Student: The target is ankyrin repeat and LEM domain-containing protein 1 from Drosophilinae, possibly just one domain: MSKLLVFNFIQTIPLQLRNNFKSKVKARPISYSLGTLHKHHTNFSTELENTINSESNFKNISNLIKFVRQHSKWYRDNDCINRHYFNYILLDPRVTNNLKERASQLHLMDVWYTFLRAIFYVGKGKATRPYVHLKNAQKLVDETNNITLVKDPKLALIVSIWKANRGVLLIRAFQGISSQDAQTREASIIDALGMNHLTNRRLGFYYGRARSLSDKERKYLGIALLYKLMMKFLAKEEKELFPLKNTKAAMAA

The starting design is an 84-residue minibinder: MDLDEDLSDEELDVVDARLLVRQVTRPGLDEAQVREAYRDARAFIRELARRPAFRRSPDFRRRLRALLRQLEIDFRRKMAALRA

Predicted structure:
Amino acid sequence: MSKLLVFNFIQTIPLQLRNNFKSKVKARPISYSLGTLHKHHTNFSTELENTINSESNFKNISNLIKFVRQHSKWYRDNDCINRHYFNYILLDPRVTNNLKERASQLHLMDVWYTFLRAIFYVGKGKATRPYVHLKNAQKLVDETNNITLVKDPKLALIVSIWKANRGVLLIRAFQGISSQDAQTREASIIDALGMNHLTNRRLGFYYGRARSLSDKERKYLGIALLYKLMMKFLAKEEKELFPLKNTKAAMAA
Amino acid sequence: MDLDEDLSDEELDVVDARLLVRQVTRPGLDEAQVREAYRDARAFIRELARRPAFRRSPDFRRRLRALLRQLEIDFRRKMAALRA
Repeated sequence: MSKLLVFNFIQTIPLQLRNNFKSKVKARPISYSLGTLHKHHTNFSTELENTINSESNFKNISNLIKFVRQHSKWYRDNDCINRHYFNYILLDPRVTNNLKERASQLHLMDVWYTFLRAIFYVGKGKATRPYVHLKNAQKLVDETNNITLVKDPKLALIVSIWKANRGVLLIRAFQGISSQDAQTREASIIDALGMNHLTNRRLGFYYGRARSLSDKERKYLGIALLYKLMMKFLAKEEKELFPLKNTKAAMAA
Repeated sequence: MDLDEDLSDEELDVVDARLLVRQVTRPGLDEAQVREAYRDARAFIRELARRPAFRRSPDFRRRLRALLRQLEIDFRRKMAALRA
């Protein structure tokens, strides 16, 4: 009933909006740091940038994934009985630009770089948590018509995507884990991507045995998790999420 | 209905293997790059096939064999095209 905004963002409907908003893709809201406008203007961690700039470091990701699996205690909390959590990422489809369909034509390192650049938010939660961000962005559209006044960079970016007649991409992963596991994984992904790349406002926290990981090991965990997220993204149908009030299908869901 | 089902590690490994196979036919490769992409994909598929989770699953064994066959076909076709 009152859950329509959250549960009905599954299907994309092409919307021909006659709004002549000039959605500039050159810069994100002021809280994003774009750094320089070079081919590496994302300000990723050094460890993640090495995978973009060196084919040998990129190929080593497969060894990193094997190592992380063999050392699952890095990110697994065996003591928690509440295993209803997951991680998720929000992506900008203007950056991915149908990446799944283009991937076979691109060097895999370019696919990797494009996927990483498109991520603007990393989170954890249970149930419908990721859709709350969309609901809050919808409220801003309804209450204001000027996105330059929005203080939350995540919501401002969501609104700018919608104004460009595109929907937000959402990927969930690592389902059926504890809250502490989800927080540790979130922290490692944030550390790998860097706060200057993301709309996240706070660093994450590490729990359990992950607290003893070095700074580099934390980034390596994040890189392995990001590659798994990319594999899931490429395996699944890309679904752009639009505001529900612009679709008659909301009642059917 | 939620189409965002979680994938097992084994399912993700098959996705990764498929991505490597597709690299063989990527445009703009020279012969040495095609051979390297082929070796990388073949080695990964064979390593997956040795893992217990893959060995004890008839479905995964069948999918890995199919990927290896596709890899061989794609490799031979690409090499022939480069020599033409």

How does it sit?

Tutor: The complexes are modeled, so every structure and outcome here is computed rather than measured. The binder's acidic opening loop lies by target R172, Q175 and K232. Its first helix runs from target R69 and K228, along Y227, M231 and L234, to the L106–L108 region. Its second helix offers E36 and D40 to target K59.

Student: What is the expected effect of M1V/L12M on binding?

Tutor: It is expected to diminish binding. Binder L12 rests against target K228, M231 and K232; the flexible methionine keeps only the first two. V1 finds target T128 and Y131, but the binder moves and its D4 loses the salt bridge to target R172. Neither change can be blamed alone.

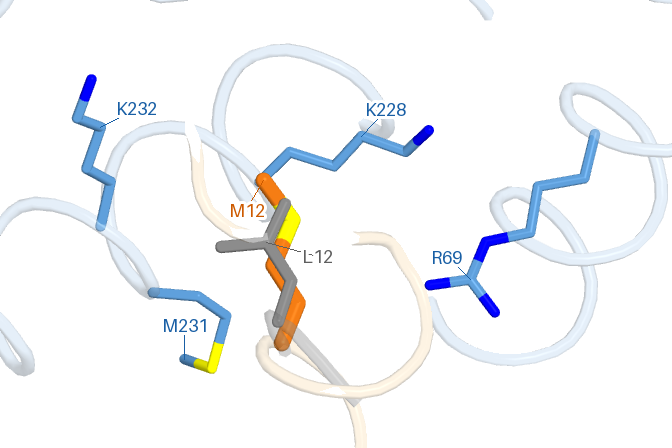
L12M near target R69, K228, M231 and K232, with the old side chain gray, the new one orange and target residues blue. Dashes in these pictures mark polar contacts in a single prediction; a bond that most other predictions lack is treated as absent in the text.

Student: What happens when the binder carries R22N?

Tutor: Binding probably improves, making this the incumbent. Either residue at this first-helix position touches target S104, but the binder resettles and its D2 pairs with target K239. Shedding a positive charge may suit this largely basic site.

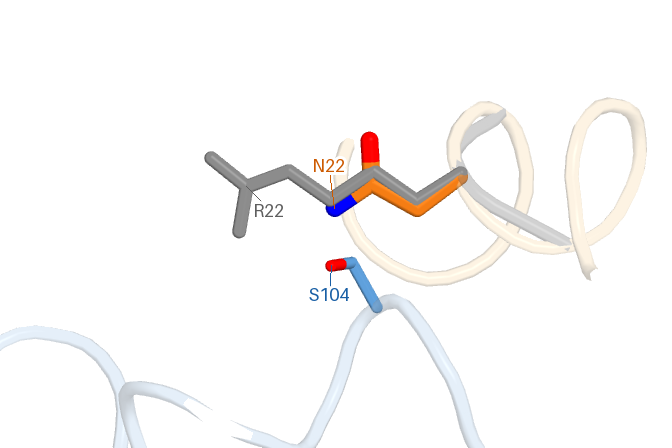
R22N beside target S104, with the old binder laid onto the new pose.

Student: Is D30T/A32R deleterious?

Tutor: No, it is predicted to be neutral, so the incumbent stays. These positions, around the start of the second helix, make no lasting contact with the target before or after. The bridge from binder D2 to target K239 disappears, apparently at little cost.

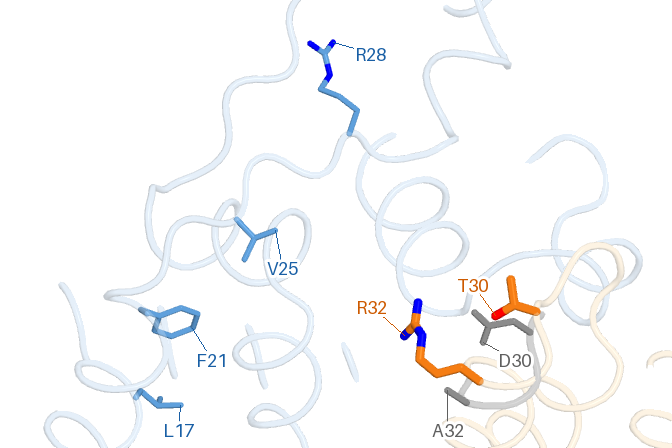
D30T/A32R with target L17, F21, V25 and R28.

Student: Is the V15T mutant a stronger or weaker binder than the incumbent?

Tutor: Weaker, by prediction. Threonine meets target M231 and A235 just as valine does, but puts a hydroxyl against these nonpolar side chains. The binder also slips, and its D9 loses a backbone hydrogen bond with target R69, so the cost may lie in how the helix sits.

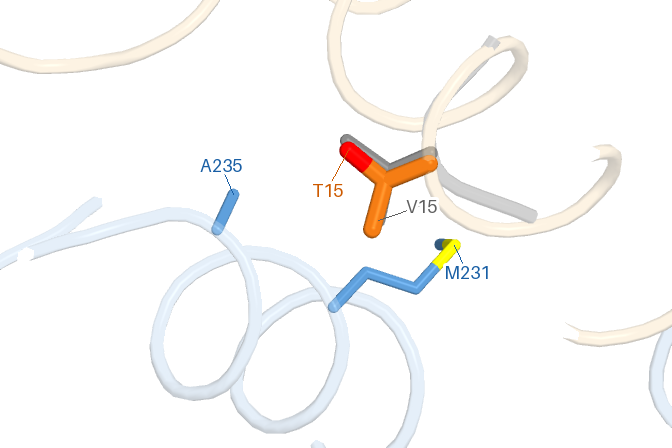
V15T beside target M231 and A235.

Student: What should I expect from P27A/D40Q?

Tutor: Expect greatly diminished binding. Binder P27, in the loop after the first helix, leans on target Q105; alanine does not. D40 pairs with target K59, whereas uncharged Q40 hydrogen-bonds to the backbone of target E240 in a different binding arrangement. Losing the proline's rigidity, the charge pair or both could be responsible.

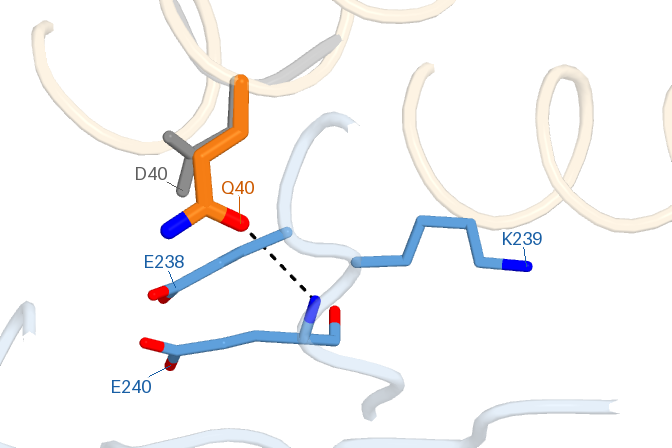
D40Q near target E238, K239 and E240, with the old binder laid onto the new pose.

Student: What happens with F75L?

Tutor: Binding probably stays level. This position in the binder's fourth helix is clear of the target with either side chain, and leucine preserves its hydrophobic character.

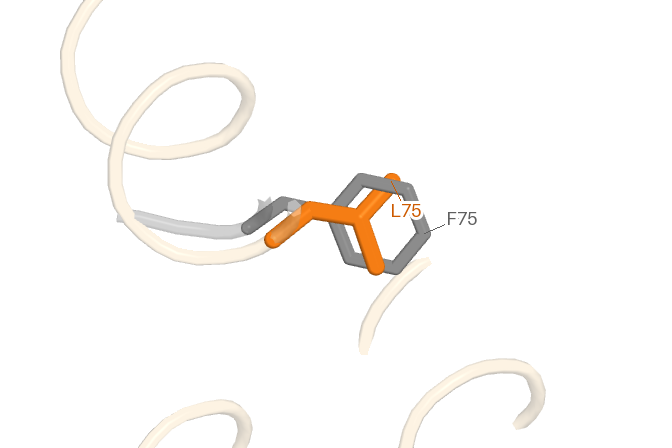
F75L, with no target residue close enough to draw.

Student: Is L7Y/R51N deleterious?

Tutor: Yes, severely so in the prediction. Binder L7, in the opening loop, lies against target K232 and K236, while R51 sits near the similarly positive K66 and R69. The mutant cannot be placed reliably. Removing repulsion ought to help, which casts suspicion on the bulky tyrosine, but the changes are not separated.

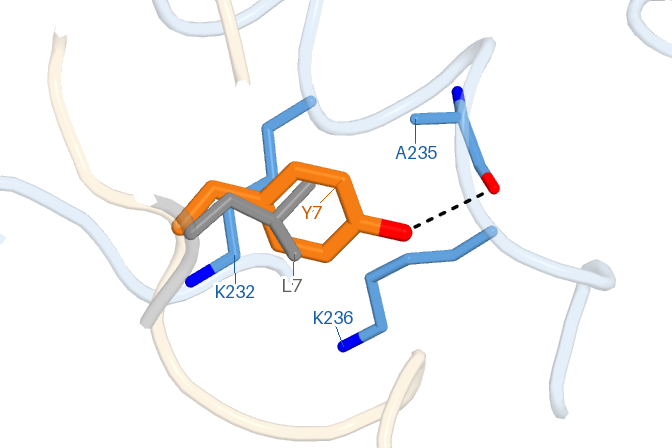
L7Y near target K232, A235 and K236.

Student: Is D6L/A32S stronger or weaker?

Tutor: It is predicted to be much weaker, with no dependable placement. Binder D6 hydrogen-bonds to the backbone of target F174 and Q175 and pairs with K232; a leucine side chain can do neither. Position 32 is off the interface and tolerates arginine in D30T/A32R, so D6L is the likelier cause.

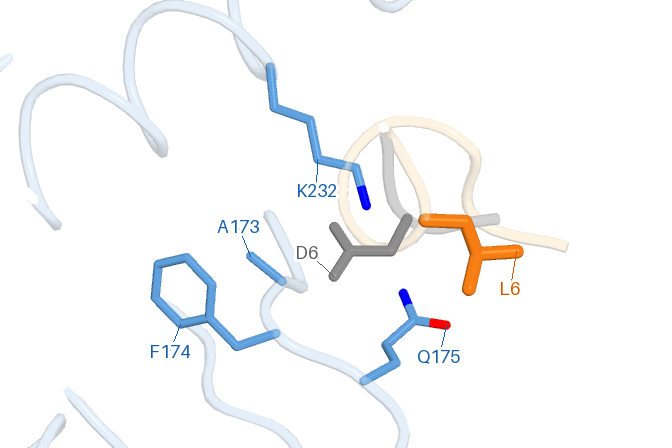
D6L near target A173, F174, Q175 and K232, with the mutant laid onto the earlier design's pose.

Student: What is the expected effect of L19Q/T25S?

Tutor: Binding is expected to fall sharply, and the mutant's position on the target is uncertain. Binder L19 nestles against target L108 and L234, a greasy patch ill suited to a polar amide. T25, on the same helix, has no persistent target contact. I suspect L19Q, though it is not tried alone.

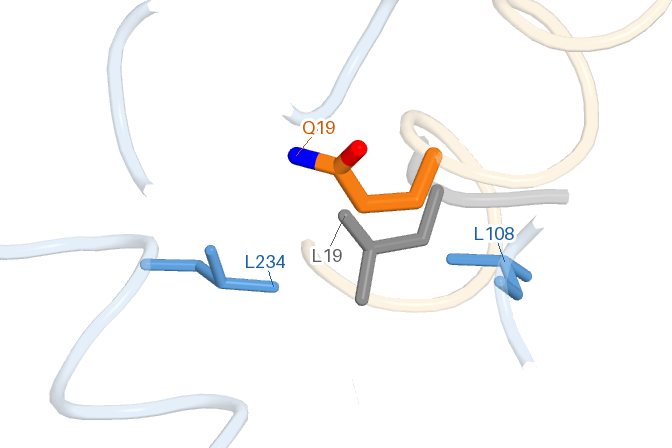
L19Q beside target L108 and L234.

Student: What happens with D9T?

Tutor: Binding probably deteriorates greatly. Binder D9, early in the first helix, forms salt bridges with both R69 and K228 of the target. Threonine still touches R69 but has no charge to pair with either. The binder moves, and its D4 also loses the bridge to target K232.

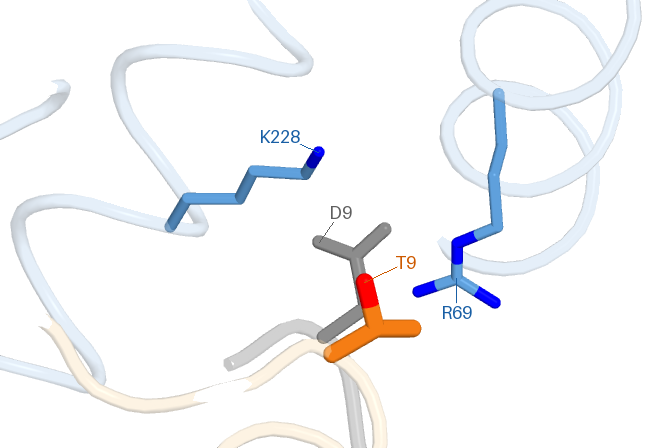
D9T beside target R69 and K228.

Student: Is D9Y deleterious?

Tutor: Yes, the predicted harm is large, and no convincing complex emerges. Tyrosine replaces the carboxylate serving target R69 and K228 with an uncharged ring. Since small and large neutral residues both fare badly, the negative charge appears to be what matters.

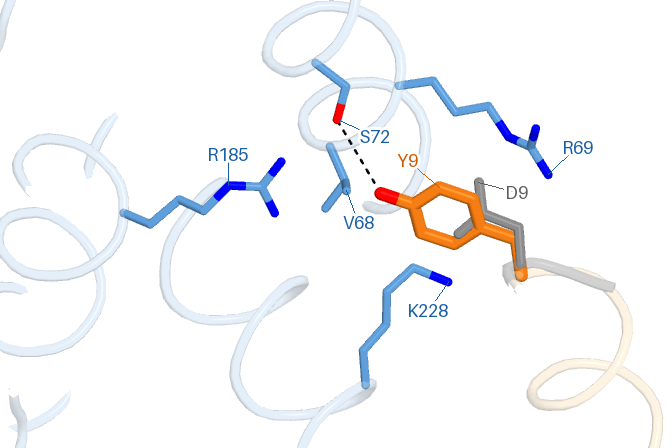
D9Y among target V68, R69, S72, R185 and K228.

Student: Is Q23Y stronger or weaker?

Tutor: Far weaker, as modeled, with no trustworthy docking position. Binder Q23, late in the first helix, hydrogen-bonds to the backbone of target L106 and L108 and rests against H107. An amide can donate and accept hydrogen bonds in a compact space; a rigid ring probably cannot reproduce that geometry.

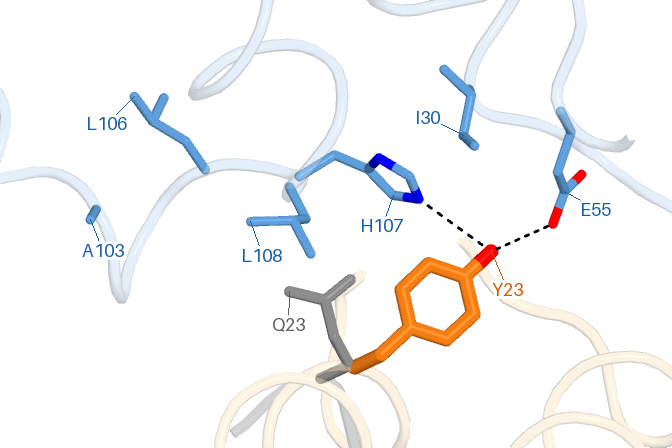
Q23Y near target A103, L106, H107 and L108.

Student: What should I expect from V15T/D16E?

Tutor: Enhanced binding is expected, and this becomes the incumbent, with R22N retained. T15 still meets target M231 and A235, and E16, like D16, hydrogen-bonds to target Y227 and touches M231. Binder L19 now reaches M231 too, and R51 is no longer near target K66. Because V15T alone is unfavorable, the gain points to D16E, at least alongside threonine. Its extra methylene may let the helix settle better while keeping the hydrogen bond.

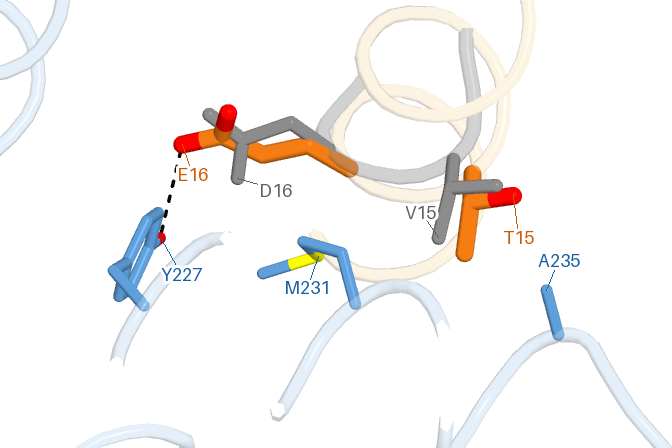
V15T/D16E beside target Y227, M231 and A235.

Student: What happens with E5S/L7R?

Tutor: Binding probably deteriorates. Binder E5 makes a backbone hydrogen bond with target K232, whereas serine only grazes K232 and K236. R7 trades leucine's contact with K236 for a hydrogen bond to the backbone of target A235. Further along, binder D9 and D13 lose their bridges to target R69, and L12 leaves K228. The altered loop may be unseating the helix.

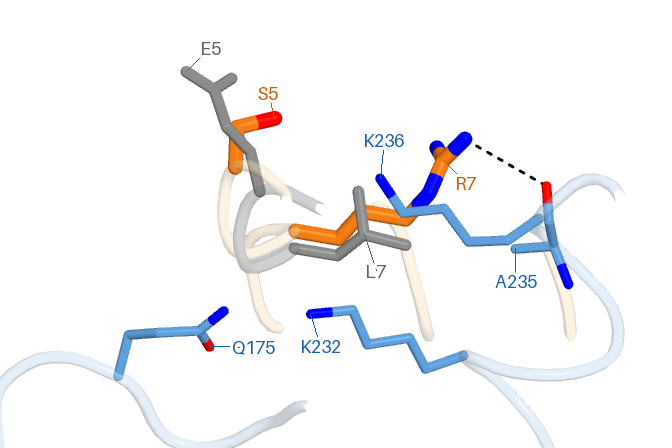
E5S/L7R near target Q175, K232, A235 and K236.

Student: Is E5R deleterious?

Tutor: No, it is neutral in the prediction, and the incumbent stays. The backbone hydrogen bond with target K232 survives the charge reversal, and binder D6 gains one to the backbone of target F174. Position 5 seemingly needs no acid, which hints that L7R is the costlier part of E5S/L7R, without proving it.

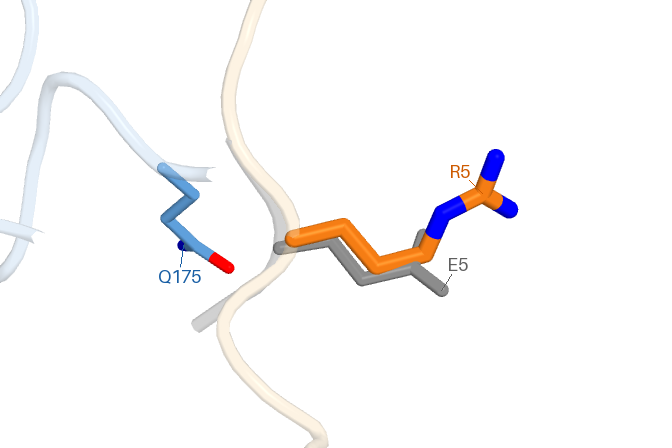
E5R near target Q175.

Student: Which design comes out best overall?

Tutor: The one carrying V15T/D16E/R22N, predicted to bind far better than the start, with a confidently modeled interface: MDLDEDLSDEELDVTEARLLVNQVTRPGLDEAQVREAYRDARAFIRELARRPAFRRSPDFRRRLRALLRQLEIDFRRKMAALRA

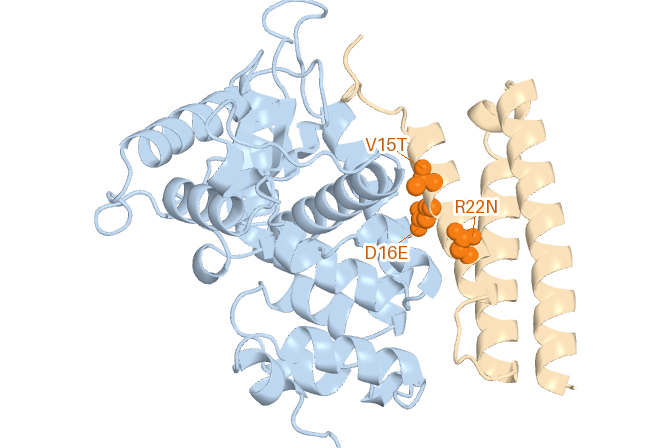
The whole final complex, with the target pale blue, the binder pale orange and side chains differing from the start as orange spheres.

Student: What does this target want from a binder?

Tutor: The predictions favor an acidic loop leading into a helix that mixes polar and nonpolar contacts. The clearest preferences are binder D9, whose charge serves target R69 and K228, and Q23, whose amide meets the backbone of target L106 and L108. Between them, E16 suits target Y227, at least with T15 beside it. Asparagine is preferred to arginine at binder position 22.

Paired changes give less certain support for keeping binder D6 by target Q175, L7 by K236, L12 and L19 against the M231 surface, P27 by Q105 and D40 by K59. Binder positions 5, 30, 32 and 75 tolerate some variation.

The predictions argue against neutralizing D9, putting tyrosine at 23 or adopting V15T alone, and more tentatively against tyrosine or arginine at 7, a hydrophobic residue at 6 or a polar one at 19.